Designing a nanobody against an Asgard ArnR1-like winged helix-turn-helix domain

The nanobody covered a largely acidic surface of this ArnR1-like protein from the Asgard group, made up of a helix end and its adjoining loop, a strand with a nearby turn, and the face of another helix. All structures and outcomes here were computed by a prediction model, and real binding may differ.

Target sequence: MIDNGETIESLVDRLGRTKRLILIELTKGEAGYKKLSKKLRIGLDTIRSHIKTGKHSNSLNQLGLIQQEERGWSITESGEKVLEILRKNPEYSSFFFDTTSMEKEN

Starting nanobody: EVQLQESGGGLVQAGGSLRLSCAASGSLSNVYRTGWYRQAPGKQREVVAVISRFGFEEYVDSVKGRFTISRDNAKNTVYLQMNSLKPEDTAVYYCNVLFRGRGGSEEWGKGTLVTVSS

Here is the predicted structure of the unmutated complex.
């Protein structure tokens, strides 16, 4: 494995609230821009910037924390390491299991 | 199509242990995550434990330190070791698998009943 030289704690420090919430939502399943925008109530352009294009800061993909799938985005191993730190943060721990049911509509 | 079958449920006294198994009819090599969920009578189904494809585990607070999720890829089986069981753990336990790719697909088992008596 080639390490880009950045510690996991340093990567977490570079993530604002929106990137952290996107990453947490992806623990619940692969998702594309539209699903993430709806679930998080954040605009599509903002979601796209945080996931891929990176306007004011590096995107989650540019940081290596997520990767593109055929129809959405998934968490990388580095992303899971960042999530371990977020799980221990009281501000974010409740977001990991905020869904009351995992059943999907038919 | 992968089918999931849970086993290992039953009646146990408080403080006891049970090990649940979830056997898949096909390969779990293309899994995004897998987990155990439970539903007590009159309540919504809730997550109990999940394990990512990279082996990272996550537990609801009420079971941390008592339950352990694991996966045996050679046997296409997911386990939930439940120790120090409490009456509030009484529920039907379901296995769930989320697969990678094409927007993700999801499979659920039929459930196995766990009853913890005081």
């Amino acid at each position: 494995m080639i390490d880009n030289g950045e510690t996991i704690e340093s990567l977490v420090d570079r993530l604002g609230r929106t990137k952290r919430l996107i990453l947490i939502e992806l623990t619940k399943g692969e998702a594309g821009y539209k699903k993430l925008s709806k679930k998080l109530r954040i605009g599509l352009d903002t979601i796209r910037s945080h996931i891929k294009t990176g306007k004011h800061s590096n995107s989650l993909n540019q940081l290596g924390l997520i990767q593109q799938e055929e129809r959405g985005w998934s968490i990388t191993e580095s992303g899971e390491k960042v999530l371990e730190i977020l799980r221990k943060n009281p501000e974010y721990s409740s977001f990991f299991f905020d869904t009351t049911s995992m059943e999907k509509e038919n | 199509e992968v089918q999931l079958q849970e086993s290992g449920g039953g009646l146990v006294q408080a403080g006891g242990s049970l090990r649940l198994s979830c056997a898949a009819s096909g390969s779990l090599s293309n899994v995004y995550r897998t987990g155990w969920y439970r539903q007590a009578p009159g309540k919504q189904r809730e997550v109990v434990a999940v394990i990512s494809r990279f082996g990272f585990e996550e537990y609801v607070d009420s079971v941390k330190g008592r339950f352990t999720i694991s996966r045996d890829n050679a046997k296409n089986t997911v386990y939930l070791q439940m120790n120090s069981l409490k009456p509030e753990d009484t529920a039907v336990y379901y296995c769930n698998v989320l697969f990678r790719g094409r927007g993700g697909s999801e499979e659920w088992g039929k459930g196995t009943l766990v009853t913890v008596s005081s």

Numbering is sequential along each chain. At the start, CDR1 residues Y32 and R33 hydrogen-bonded to the target's backbone, CDR2 lay along the target helix spanning E77 to R87, and CDR3 reached target E30 and E69. Each variant was built on the incumbent, the best design so far, and compared with it.

1. Y32R/R33M sharply reduced predicted binding. In CDR1, Y32 had hydrogen-bonded to the backbone of target L26 and I75 while resting against G29, E30 and S74, and R33 had bonded to the T27 backbone. The variant could not be placed reliably. Arginine lacks tyrosine's ring and methionine cannot donate a side-chain hydrogen bond, so either replacement could have undone this anchor.

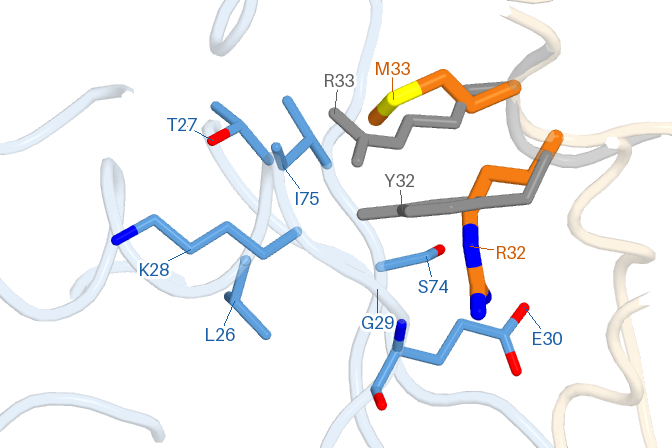
Y32R/R33M laid onto the earlier pose near target L26, T27 and I75, with old side chains gray, new ones orange and target residues blue. Dashes in these pictures mark polar contacts in a single prediction; the discussion ignores those that don't recur across predictions.

2. With R33S/F56N/Y59F/R100F, predicted binding fell steeply. No dependable pose emerged. The replacements removed the arginine that bonded to target T27, the CDR2 ring lying against target E80, K81 and E84, and the CDR3 arginine paired with target E69. Binder Y59 had only grazed target F97 and seemed the least likely cause.

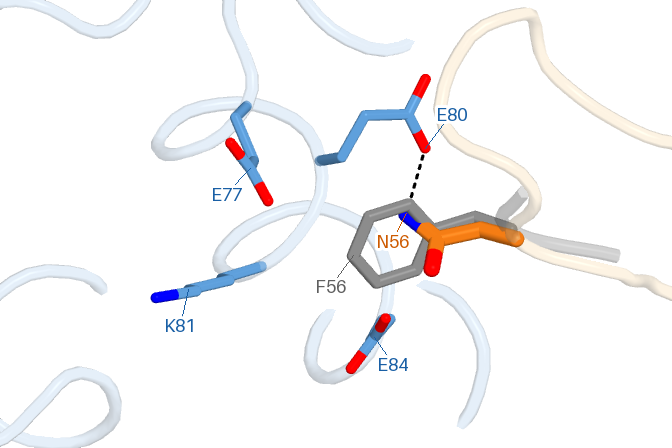
F56N near target E77, E80, K81 and E84.

3. F56H/Y59V reduced predicted binding. H56 kept contact with target E80 and hydrogen-bonded to R87, but left K81 and E84, while V59 remained marginal. The smaller, more polar ring may have covered the aliphatic stems of these helix side chains less well than phenylalanine.

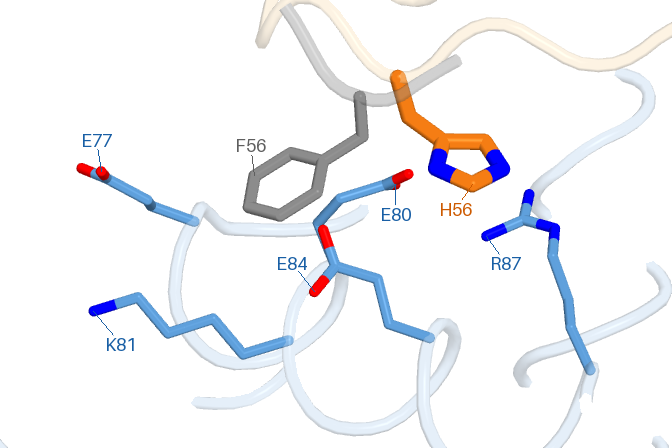
F56H with target E80, K81, E84 and R87.

4. Predicted binding was greatly reduced by F56W/R102F. W56 lay against target E84 and R87, giving up E80 and K81, and F102 settled against target R71. Binder R33 also lost its bond to the target T27 backbone, suggesting that the new bulk had disturbed the fit elsewhere.

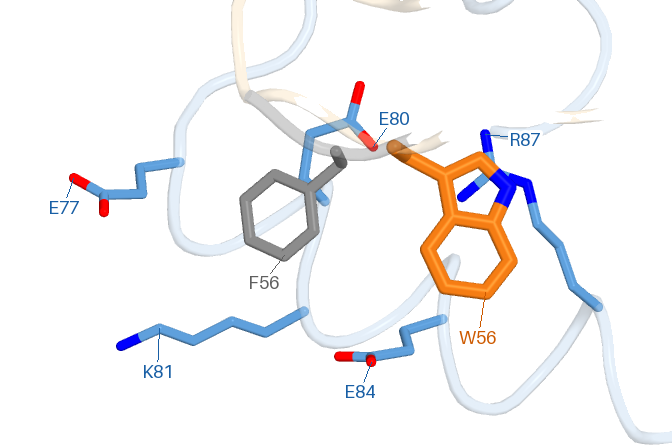
F56W beside target E80, K81, E84 and R87.

5. F54Y/E58N/L98I/R102T improved predicted binding and became the incumbent. Y54 kept the ring's contacts with target T76 and E77. N58 traded a salt bridge with target R87 for a hydrogen bond and lost contact with F96 and F97. In CDR3, I98 fitted against target G29 and the T102 backbone bonded to target E30, where their predecessors had made little contact. A better-seated CDR3 was a plausible explanation, though no replacement was tested alone.

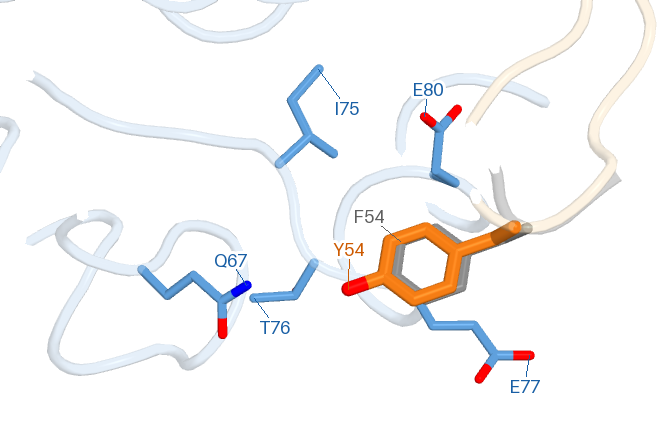
F54Y near target T76, E77 and E80.

6. N58D/S105R improved predicted binding and was carried forward. D58 restored the salt bridge with target R87 and touched F97. Binder D61 and the Y59 backbone also engaged R87, and binder R33 moved against target T27. Position 105 had no stable contact before or after, so a carboxylate facing the arginine was the likelier source of the gain.

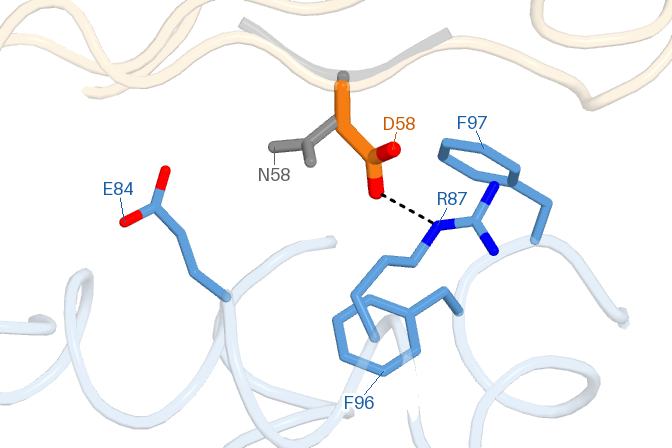
N58D with target R87, F96 and F97.

7. Y32K/Y54K/R100I/G103L brought a large reduction in predicted binding. The model found no convincing placement. Both tyrosine rings were gone, along with the salt bridge from R100 to target E69, and leucine replaced a glycine whose backbone had bonded to that of target R71. Lysines might seem suited to an acidic surface, but their charge did not rescue this combination.

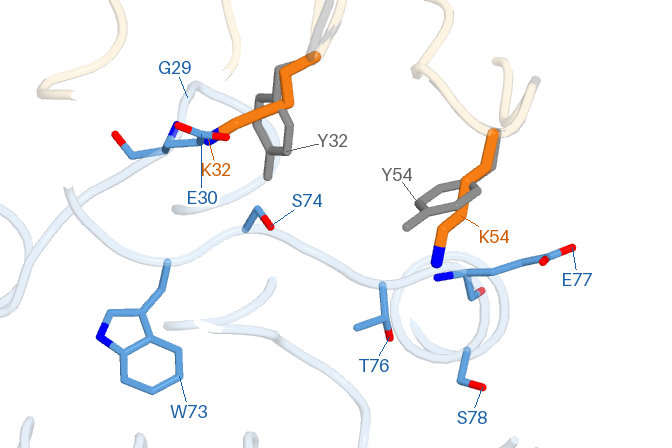
Y32K/Y54K laid onto the earlier pose near target G29, E30, S74, T76 and E77.

8. For R53Q/D58N, predicted binding was reduced. N58 still touched target R87 and F97, but the salt bridge disappeared, as did the Y59 backbone bond to R87. Position 53 was peripheral with either side chain. Together with variant 6, this pointed to the value of negative charge at 58.

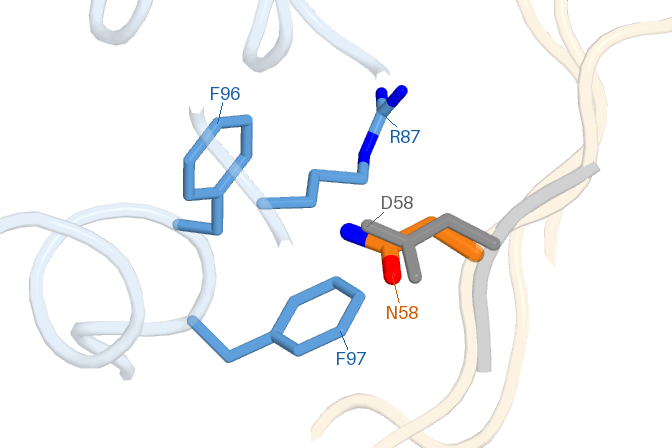
D58N beside target R87, F96 and F97.

9. Y32S/Y54K/I98N/F99V severely reduced predicted binding. The pose was too uncertain to read. Serine was probably too short to reach the target backbone as Y32 had, lysine removed the ring against target T76 and E77, and asparagine put a polar group where I98 had met target G29. Binder F99 had contributed little contact.

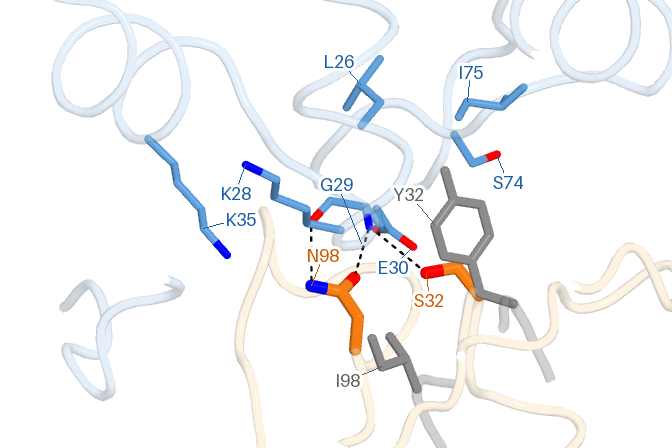
Y32S/I98N near target L26, G29, E30 and I75.

10. Predicted binding dropped sharply with S52D/Y59L. Again there was no trustworthy pose. S52 had sat at the edge of target E80, so aspartate may have introduced repulsion. Y59 had bonded to target R87 through its backbone, which leucine retains, although the new side chain could have shifted it.

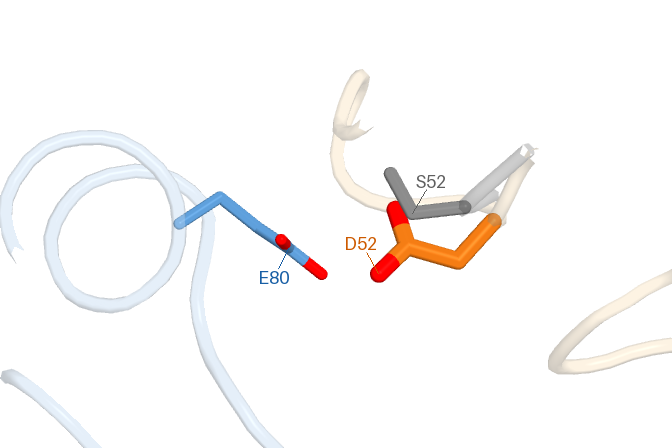
S52D laid onto the earlier pose beside target E80.

11. R100W/G103K strongly reduced predicted binding. W100 spread over target E30, E69 and S74 but could not form the salt bridge to E69. K103 lost the backbone pairing with target R71, and binder I98 and T102 let go of target G29 and E30. Broader nonpolar contact apparently did not repay the polar interactions lost.

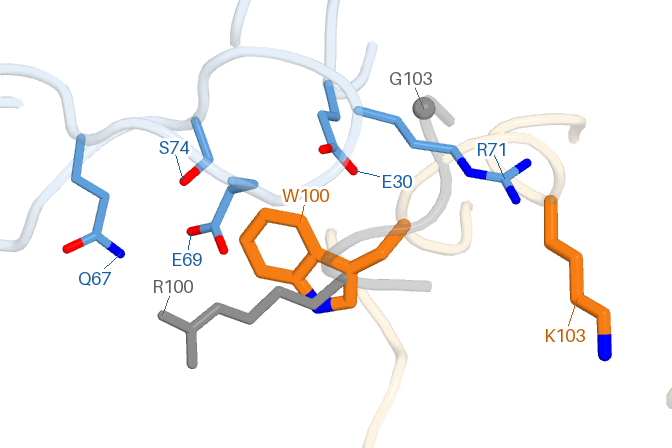
R100W/G103K with target E30, E69, R71 and S74.

12. Y32F/Y54F/G101K/T102S left predicted binding much reduced. Lacking the hydroxyl, F32 made no bonds to the backbone of target L26 and I75 and lay against T27 and G29 instead. F54 stayed on target T76 and E77, and positions 101 and 102 kept their backbone bonds to target E30. That made the Y32 hydroxyl the main suspect, although binder R33, I98 and R100 also lost contacts.

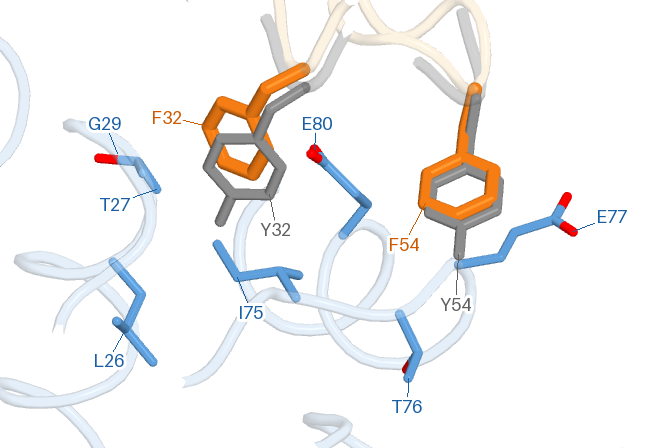
Y32F/Y54F near target L26, G29, I75, T76 and E77.

13. A large reduction in predicted binding followed Y32H/G101F. H32 bonded to the backbone of target L26, T27 and G29 but no longer reached I75, while F101 kept the backbone bond to target E30. Binder R33, I98 and R100 loosened as in variant 12. Bridging the target's helix end and strand may require tyrosine's length, though both variants also replaced G101.

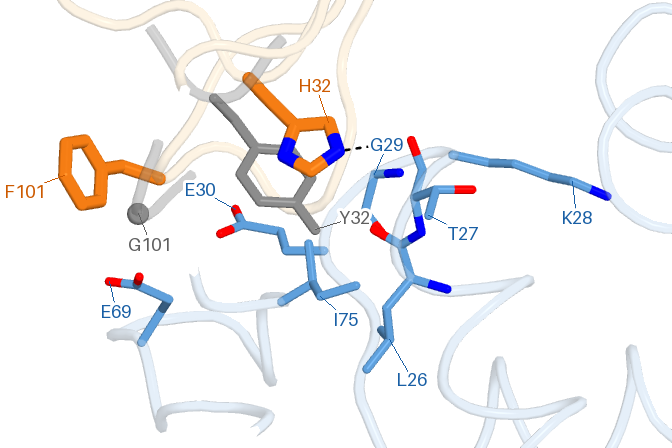
Y32H/G101F with target L26, T27, G29, E30 and I75.

14. S52L/F99P improved predicted binding and took over as the incumbent. L52 reached target T27 and E80, whereas serine had only brushed E80, and P99 stayed peripheral. The pose shifted: binder Y32 gained contact with target I75, R33 moved against K28 and the R53 backbone bonded to E80, while F56 left E77 and K81. Leucine probably filled spare room between the target's helices, though proline may also have helped by stiffening CDR3.

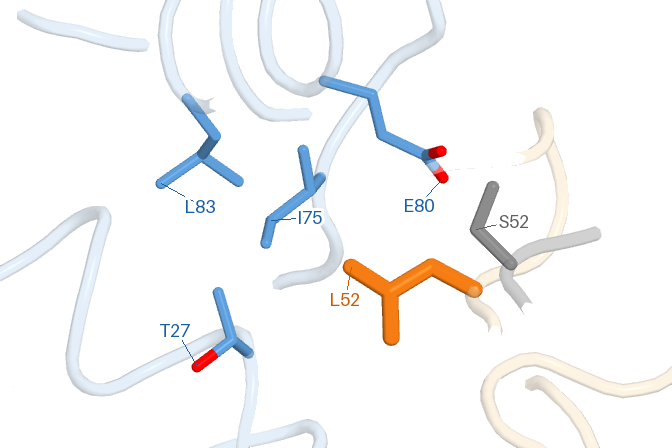
S52L among target T27, I75, E80 and L83.

15. Y54N/R100Y reduced predicted binding by a wide margin. N54 added a side-chain hydrogen bond to target E80 but lost T76. Y100 touched target E69 and S74 without a salt bridge, and the backbone bonds from binder R53 to target E80 and binder G103 to target R71 disappeared. As in variant 11, a ring seemed a poor substitute for the charge at 100.

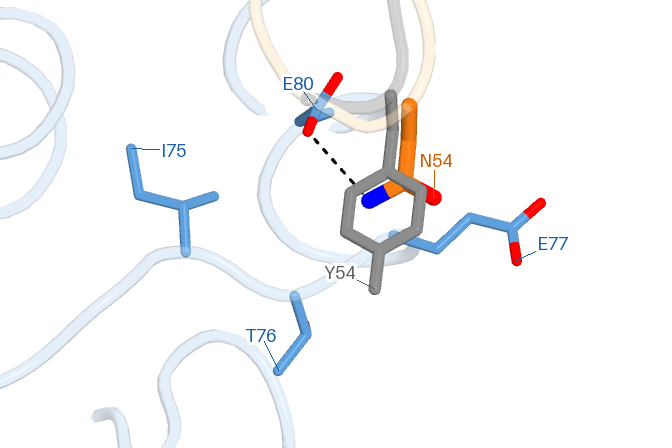
Y54N near target T76, E77 and E80.

16. With G103D/G104A, predicted binding was essentially unchanged, so the incumbent stayed. D103 gave up the backbone pairing with target R71 but formed a salt bridge with K35 and a backbone bond with E30. Binder R100 gained a salt bridge to target E30 while losing some contact with E69, and A104 made no lasting contact. The gains and losses appeared to cancel.

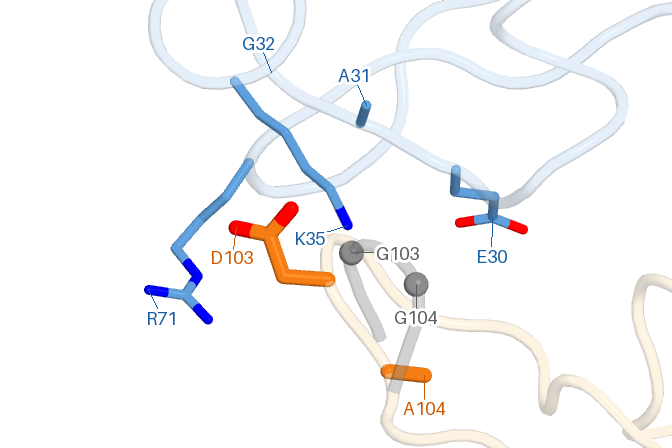
G103D/G104A with target E30, K35 and R71.

The best design was variant 14, carrying S52L/F54Y/E58D/L98I/F99P/R102T/S105R relative to the start. Its predicted binding was greatly improved, and its interface was modelled with confidence.

Final nanobody: EVQLQESGGGLVQAGGSLRLSCAASGSLSNVYRTGWYRQAPGKQREVVAVILRYGFEDYVDSVKGRFTISRDNAKNTVYLQMNSLKPEDTAVYYCNVIPRGTGGREEWGKGTLVTVSS

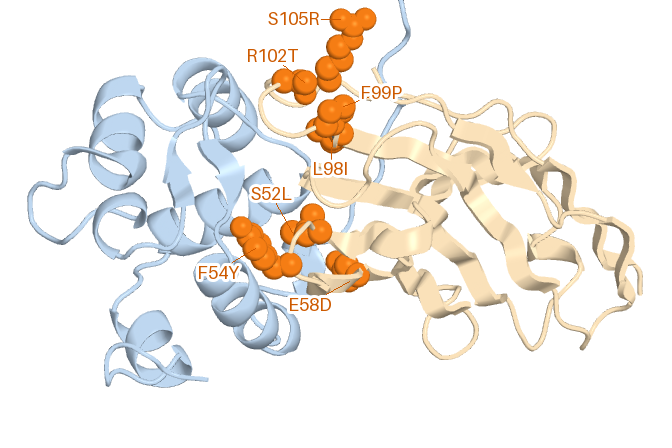
The final complex, with the target pale blue, the binder pale orange and side chains that differ from the start as orange spheres.

Although the replacements always came in groups, the predictions favored a consistent pattern. Binder position 32 called for tyrosine, bridging the backbone of target L26 and I75, with R33 bonded to target T27. Along the target's helix, the preference was for leucine at 52, an aromatic ring at 54, phenylalanine at 56 and aspartate at 58 facing target R87, with the CDR2 backbone bonded to target E80. In CDR3, the predictions favored arginine at 100 near target E69 and small residues at 101 to 103, whose backbone could meet target E30. They argued against replacing Y32 or R100, altering the ring at 56, placing an acid at 52 beside target E80, or trading aromatic contacts for lysines simply because the surface is acidic.